# Side-chain changes in a minibinder against Pandoraea nitrate reductase

A glutamate stood out in the binding site on nitrate reductase from Pandoraea. It projected from a helix near the end of the target chain, placing a negative charge beside a nonpolar patch of leucine, proline, valine and phenylalanine. A helical minibinder of 65 residues was modelled against this surface. All structures and effects on binding described here came from computation, and none was measured experimentally.

Target sequence, possibly a single domain of the enzyme: MHLYQRLPIFVFEIEACENLKYITMAIRFNLDRNGQHLSLADWQRLPYEARETLASCVPGDEDFAARLEEIARTHLGQEVARSVDPAPTAWQDANALPPGLLRQCELADLLPPDVGNWGTLTPFRRYVLAKLSRRDTLNHCFVPAMLEFGLAQTQAEL

Starting binder sequence: MSKARKEIYEQFKKAHEEKDIKRLRETLVEFMKKAQKNPEAFAELNNYVNKELFGGKNVEDYVRQ

In silico complex, binder last:
Amino acid sequence: MHLYQRLPIFVFEIEACENLKYITMAIRFNLDRNGQHLSLADWQRLPYEARETLASCVPGDEDFAARLEEIARTHLGQEVARSVDPAPTAWQDANALPPGLLRQCELADLLPPDVGNWGTLTPFRRYVLAKLSRRDTLNHCFVPAMLEFGLAQTQAEL
Amino acid sequence: MSKARKEIYEQFKKAHEEKDIKRLRETLVEFMKKAQKNPEAFAELNNYVNKELFGGKNVEDYVRQ
Repeated sequence: MHLYQRLPIFVFEIEACENLKYITMAIRFNLDRNGQHLSLADWQRLPYEARETLASCVPGDEDFAARLEEIARTHLGQEVARSVDPAPTAWQDANALPPGLLRQCELADLLPPDVGNWGTLTPFRRYVLAKLSRRDTLNHCFVPAMLEFGLAQTQAEL
Repeated sequence: MSKARKEIYEQFKKAHEEKDIKRLRETLVEFMKKAQKNPEAFAELNNYVNKELFGGKNVEDYVRQ
């Protein structure tokens, strides 16, 4: 199937985003950029075409907020809620590894990645790792994301 | 390498030899599910696949074409 090729969806999230049943990392990035919140329940109430429209927005799309507000009004009969949880910001520094990322590496028995390799990631890819490393327990997508982004290193490589 | 990891490696190798991008992508999805359960071992396998089959380039980027 071609969804993965048409939309900004990573390999590690393909199964979760099958038929756009869950909110993609690109959409989460755009929500956080705009201080907007969209619950999973509201996402799943949207018709597929509306979900595909939101998923087609590239990370950083300047029109995302207005498009989401129109879609929420049209299909949910409501205004878009404001986010109440702070979005991660540590990803904005290309020269420093976020502390949460280091904790997730430790939990996964991975070496800390090279800061240079971290810095060569796009801002969106850095955001993804910061987002997946917010919790004290290992996020199930963290290692897959590190692998996909080329940052996973083990002791055997030294 | 364990029997399970050797079987996954052979799936990557066969799909790559046949230039079957769809099969490579399907193998990656299965691989990612297993990596969630055994991170260190599968990071080593990913690096080995990249090195042996893709000239050190990342297989995950290769299938995005």

In the starting model, the binder's second helix lay across target V11, F12, P144 and L147, and its third helix reached target A108, D109 and the C-terminal tail. The binder's fourth helix and the preceding loop met the glutamate, target E148. Each variant was made from and compared with the current lead, the best design up to that point. All changes were in the binder.

## V29→I and Q36→P

Combining V29→I with Q36→P was expected to hurt binding. On the second helix, binder V29 had only grazed target I14, while Q36 rested against target H140 and P144. The variant could not be placed reliably, so its contacts were unknown. Proline lacks a backbone amide hydrogen and may have disturbed the helix.

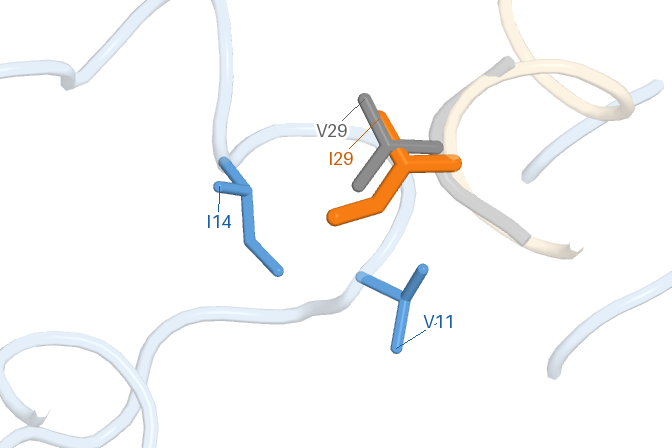
V29→I laid onto the earlier design's pose near target V11 and I14, with the old side chain gray, the new one orange and target residues blue. Each close-up shows one of several predicted models, with close polar atoms joined by dashes; a bond that most other predictions lack is treated as absent in the text.

## V29→W and D61→T

V29→W and D61→T were expected to hurt badly. Binder D61, on the fourth helix, had formed a salt bridge with target R125, which neutral threonine could not reproduce. Tryptophan also added considerable bulk near target I14, but no dependable binding geometry emerged to show whether it clashed.

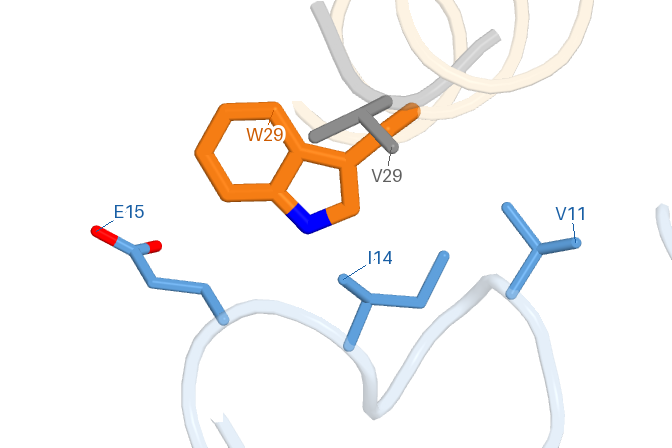
V29→W beside target V11, I14 and E15.

## N46→S and D61→P

The pair N46→S and D61→P was also expected to hurt greatly. Binder N46, on the third helix, had leaned on target L147, and serine offered less reach. Proline removed the charge that paired with target R125 and may have strained the fourth helix. The new arrangement remained uncertain.

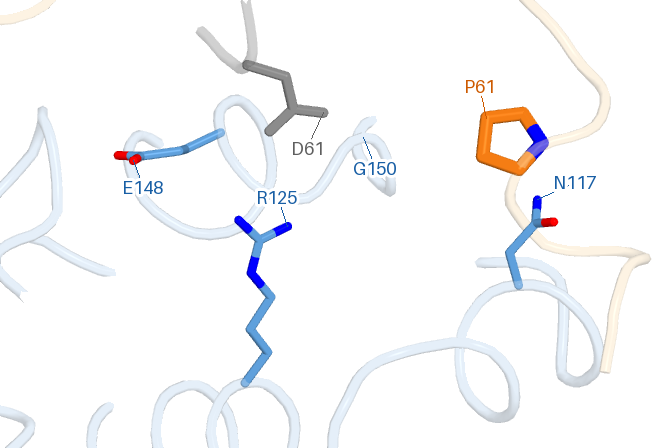
D61→P superimposed on the earlier design's pose, with target N117, R125, E148 and G150.

## R25→K and R64→F

Replacing two arginines through R25→K and R64→F was expected to hurt severely. Both had lain against target Y4, and binder R64 had formed a salt bridge with target E148 despite sitting near the positive target R125. With no trustworthy placement for the variant, losing that bridge was a plausible but unconfirmed cause.

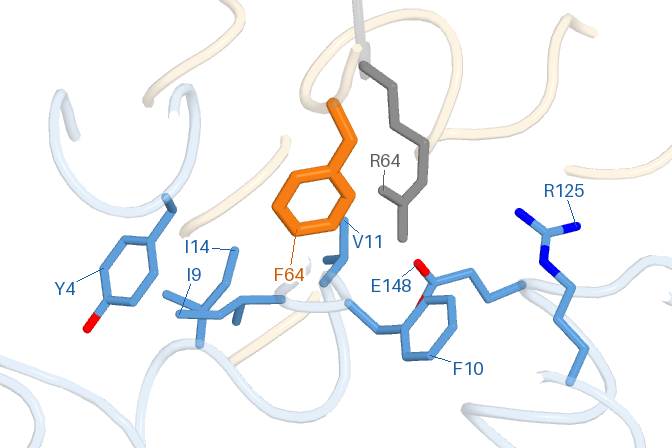
R64→F among target Y4, I9, V11, R125 and E148.

## M32→H and P39→I

M32→H with P39→I was expected to hurt. Binder M32 had covered target V11, F12 and P144, and binder P39, early in the third helix, had met target A108 and V143. A rigid, polar histidine may have fitted the patch less readily than flexible methionine, although the modelled complex was too uncertain to tell.

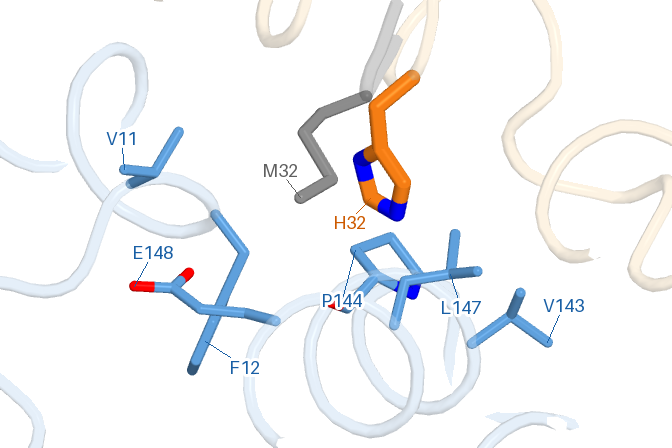
M32→H laid onto the earlier design's pose, near target V11, F12, P144 and E148.

## Q36→A and V63→G

Shortening two side chains with Q36→A and V63→G was expected to hurt substantially. Alanine lacked the length with which glutamine had reached target H140 and P144. Binder V63 had merely brushed target Y4 and V11, but glycine could have loosened the fourth helix. No reliable structure distinguished these possibilities.

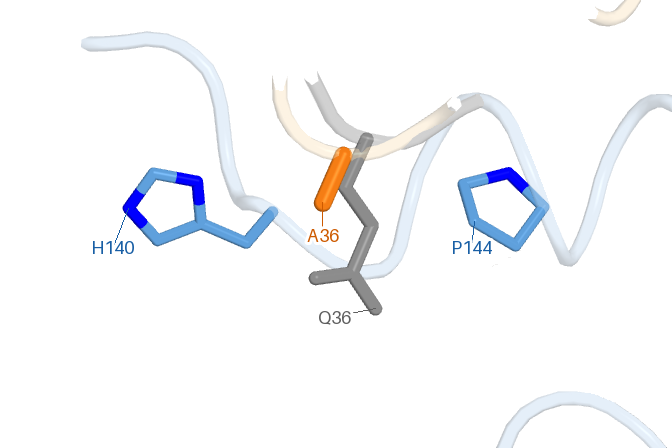
Q36→A overlaid on the earlier design's pose beside target H140 and P144.

## R25→S and M32→V

Together, R25→S and M32→V were expected to hurt. Both shortened side chains on the second helix, one facing target Y4 and the other the patch around target F12. Reduced coverage was a reasonable inference, though the binder's position could not be established.

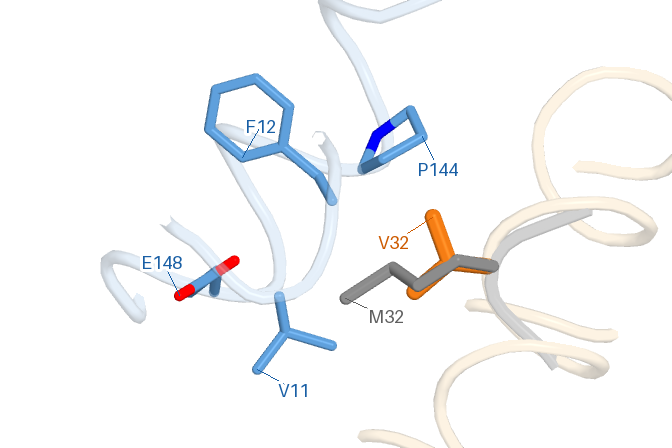
M32→V placed on the earlier design's pose, with target V11, F12, P144 and E148.

## P39→M and A43→M

Introducing methionines through P39→M and A43→M was expected to hurt, and the starting design remained the current lead. Binder P39 had sat against target A108 and V143, while A43 lightly touched target L110, L147, A152 and T154. The longer side chains may have crowded this face of the third helix, but their contacts were unresolved.

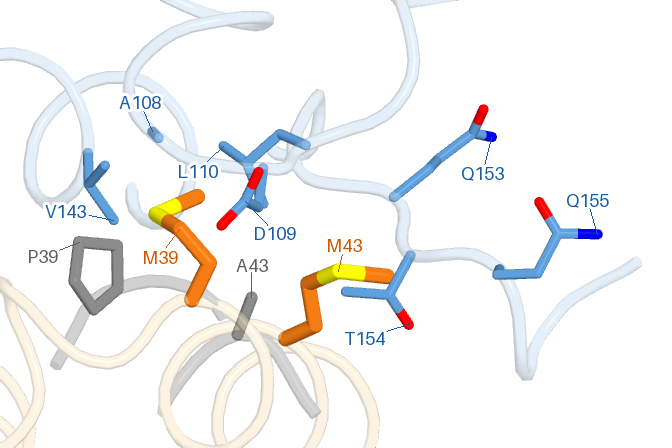
P39→M and A43→M laid onto the earlier design's pose, near target A108, L110, V143 and T154.

## E40→S and E60→A

E40→S and E60→A were expected to help greatly. Binder E40, on the third helix, had held a negative charge close to target D109, whereas serine sat lightly against target A108, D109 and T154. On the fourth helix, alanine kept the contact that binder E60 had made with target E148.

Both changes removed an acid from beside a target acid, suggesting relief of electrostatic repulsion, although their contributions could not be separated. Both were carried forward in the current lead.

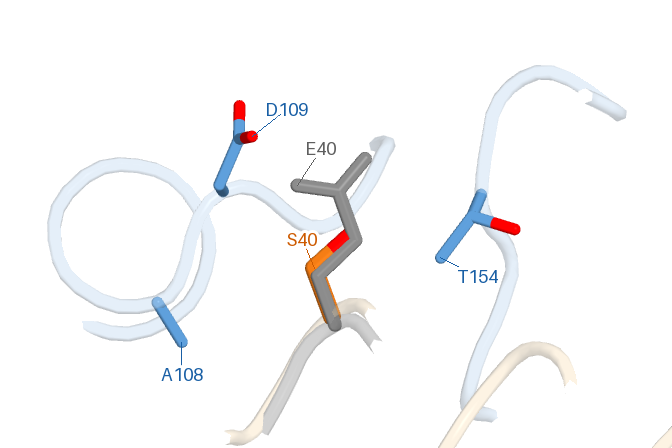
E40→S beside target A108, D109 and T154.

## R5→A and Q36→R

R5→A with Q36→R was expected to make little difference, and neither was kept. Binder position 5, on the first helix, had no consistent target contact before or after. Binder R36 preserved the packing on target H140 and P144 and added a hydrogen bond to the H140 backbone, so another long, polar side chain appeared acceptable there.

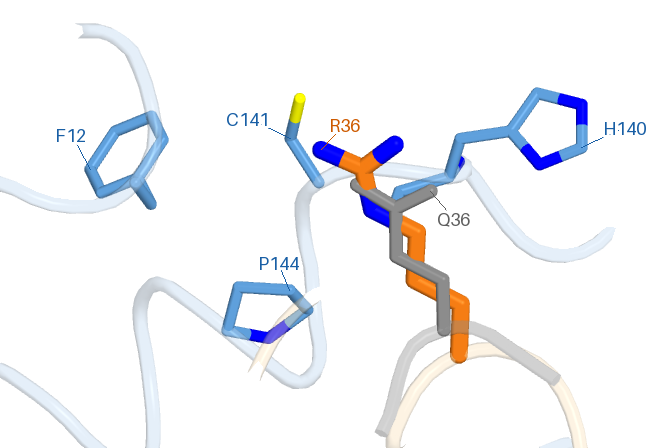
Q36→R with target F12, H140, C141 and P144.

## N58→Q and R64→I

The changes N58→Q and R64→I were expected to hurt. From its loop, binder N58 had hydrogen-bonded to the backbone of target L147 and E148, but the longer glutamine rested on target G150 instead. Isoleucine touched target V11, giving up the arginine's salt bridge with target E148 and its hydrogen bond to the backbone of target I9. The new packing apparently did not repay these polar losses.

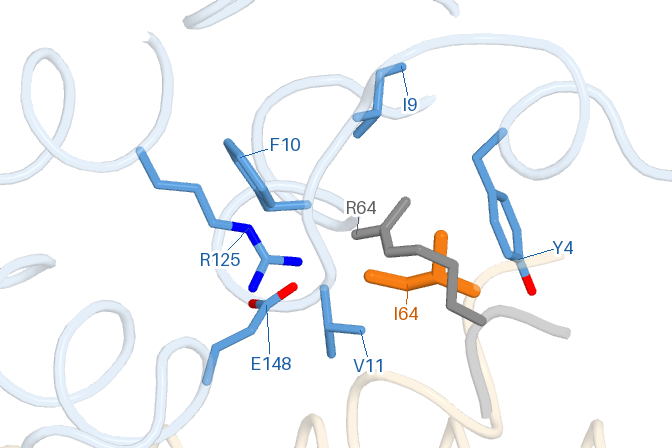
R64→I near target I9, V11, R125 and E148.

## M32→Q and A43→V

Binding was expected to stay about the same with M32→Q and A43→V, which were not retained. In the current lead, binder M32 lay against target P144 and E148. Glutamine contacted target V11, F12 and P144 and hydrogen-bonded to E148 and the F12 backbone, suggesting that a flexible side chain of similar length could substitute. Binder V43 settled against target L147, A152, Q153 and T154, while binder E44 lost contact with T154.

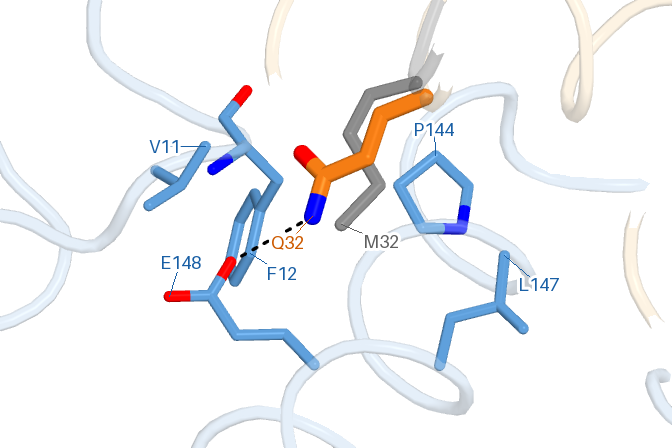
M32→Q among target V11, F12, P144, L147 and E148.

## R25→W and A60→T

R25→W and A60→T were expected to hurt. Binder R25 had both packed against and hydrogen-bonded to target Y4, whereas tryptophan lay on target V11 and I14. Threonine maintained the contact with target E148, and binder F31 gained one with target L147. Leaving the tyrosine may have been costly, as may placing a β-branched residue in the fourth helix.

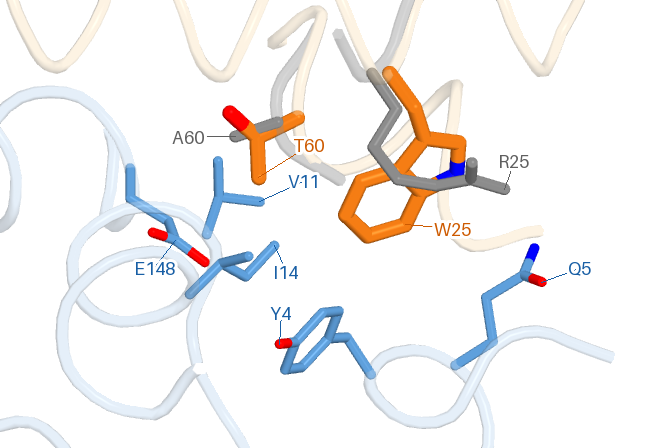
R25→W and A60→T with target Y4, V11, I14 and E148.

## Q11→K and E44→A

The combination of Q11→K and E44→A was expected to help considerably, and it became the current lead. Binder position 11, on the first helix, made no persistent target contact in either form. On the third helix, E44 had touched target T154, while alanine met target A156. Binder M1 and R5 gained contacts with target L158, as did binder F31 with target L147.

A small, neutral residue may have let the target's tail, which includes the acidic E157, settle closer. The lysine also made the binder more positive, so neither change could take sole credit.

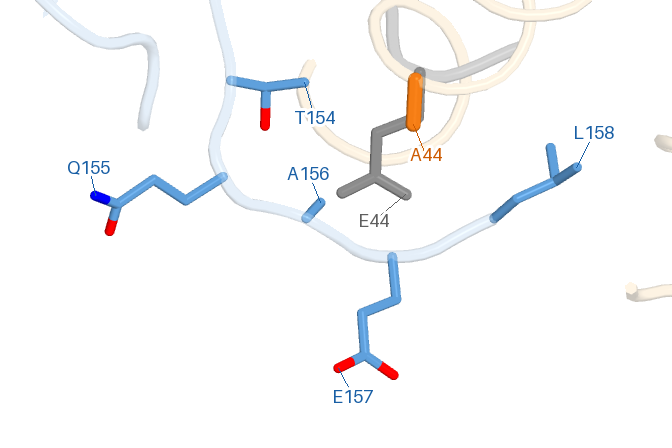
E44→A alongside target T154, A156, E157 and L158.

## R5→L and S40→V

R5→L and S40→V were expected neither to help nor to hurt appreciably, and were not adopted. In the current lead, binder S40 hydrogen-bonded to the side chain and backbone of target D109. Valine simply packed against that residue, implying that the bonds were replaceable. Binder L5 only skimmed target L158, which binder A44 now reached. Binder M32 exchanged target V11 and F12 for L147, and binder R64 lost its bond to target I9.

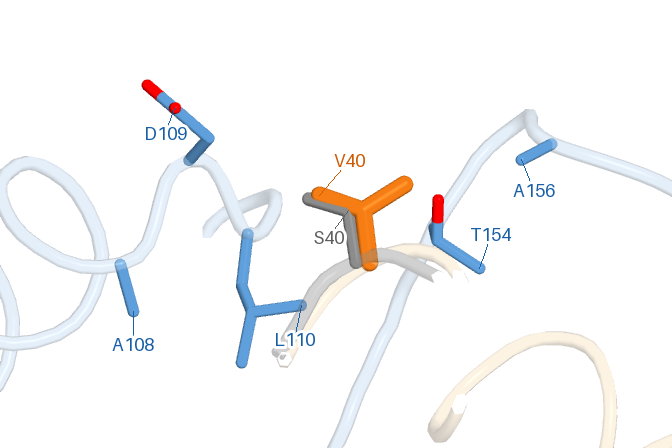
S40→V near target A108, D109, T154 and A156.

## K22→H and S40→H

Placing histidines through K22→H and S40→H was expected to hurt sharply. Binder position 22, on the second helix, remained in faint contact with target H2. Binder H40 kept the hydrogen bonds to target D109 and added others to target T154 and the A156 backbone. Elsewhere, binder R5, R25 and R64 lost contacts with target L158, I14 and I9, respectively. The larger ring may have shifted the binder, though the contacts did not fully explain so large a penalty.

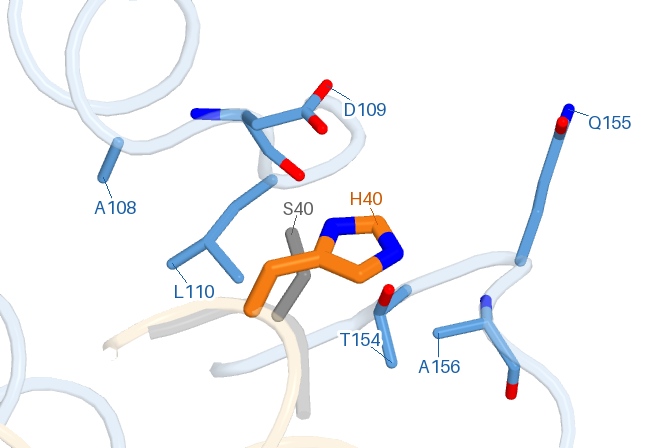
S40→H beside target D109, T154 and A156.

## Q36→M and A60→K

Q36→M together with A60→K was expected to hurt heavily. Methionine still lay on target H140 and P144 but lacked glutamine's hydrogen bond to the H140 backbone. Lysine touched target E148 without forming a salt bridge. Meanwhile, binder L28 lost target V11, and binder M32 lost target V11 and F12, suggesting that the second helix sat less snugly.

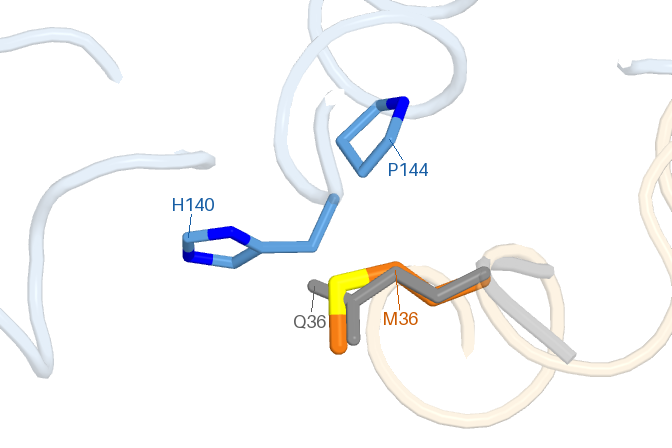
Q36→M against target H140 and P144.

## The resulting design and the target's preferences

The best design overall carried Q11→K, E40→S, E44→A and E60→A. It was predicted to bind far better than the start, with a confidently modelled interface.

Final binder sequence: MSKARKEIYEKFKKAHEEKDIKRLRETLVEFMKKAQKNPSAFAALNNYVNKELFGGKNVADYVRQ

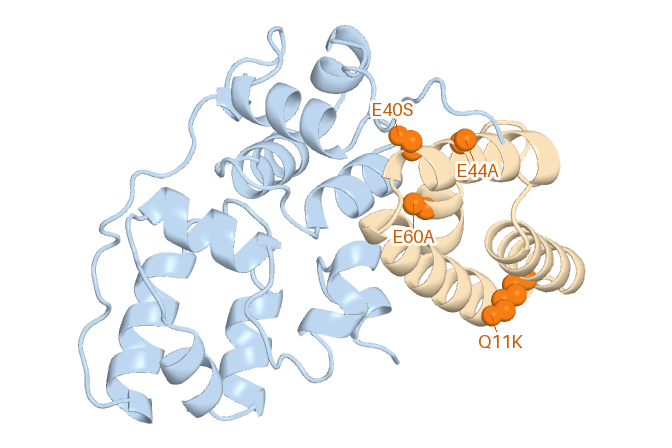
The whole final complex, with the target pale blue, the binder pale orange and side chains that differ from the start shown as orange spheres.

The predictions favored a nonpolar core in which binder L28, F31 and M32 covered target V11, F12, P144 and L147, with the compact binder P39 against target A108 and V143. Polar contacts surrounded it: binder R25 met target Y4, binder K33 paired with target E15, and binder Q36, N58 and R64 hydrogen-bonded to the target backbone. Binder position 32 appeared to suit a flexible, unbranched side chain, and position 36 a long hydrogen-bond donor.

Near the target's acids and tail, the predictions favored small, neutral binder residues: serine or valine at 40, alanine or valine at 43, and alanine at 44 and 60. Because changes came in pairs, each preference remained an inference. The models argued against acids facing target D109 or E148, bulky residues at binder positions 40, 43 and 60, new prolines or glycines within helices, and replacing binder R25, N58, D61 or R64 at the expense of their polar contacts.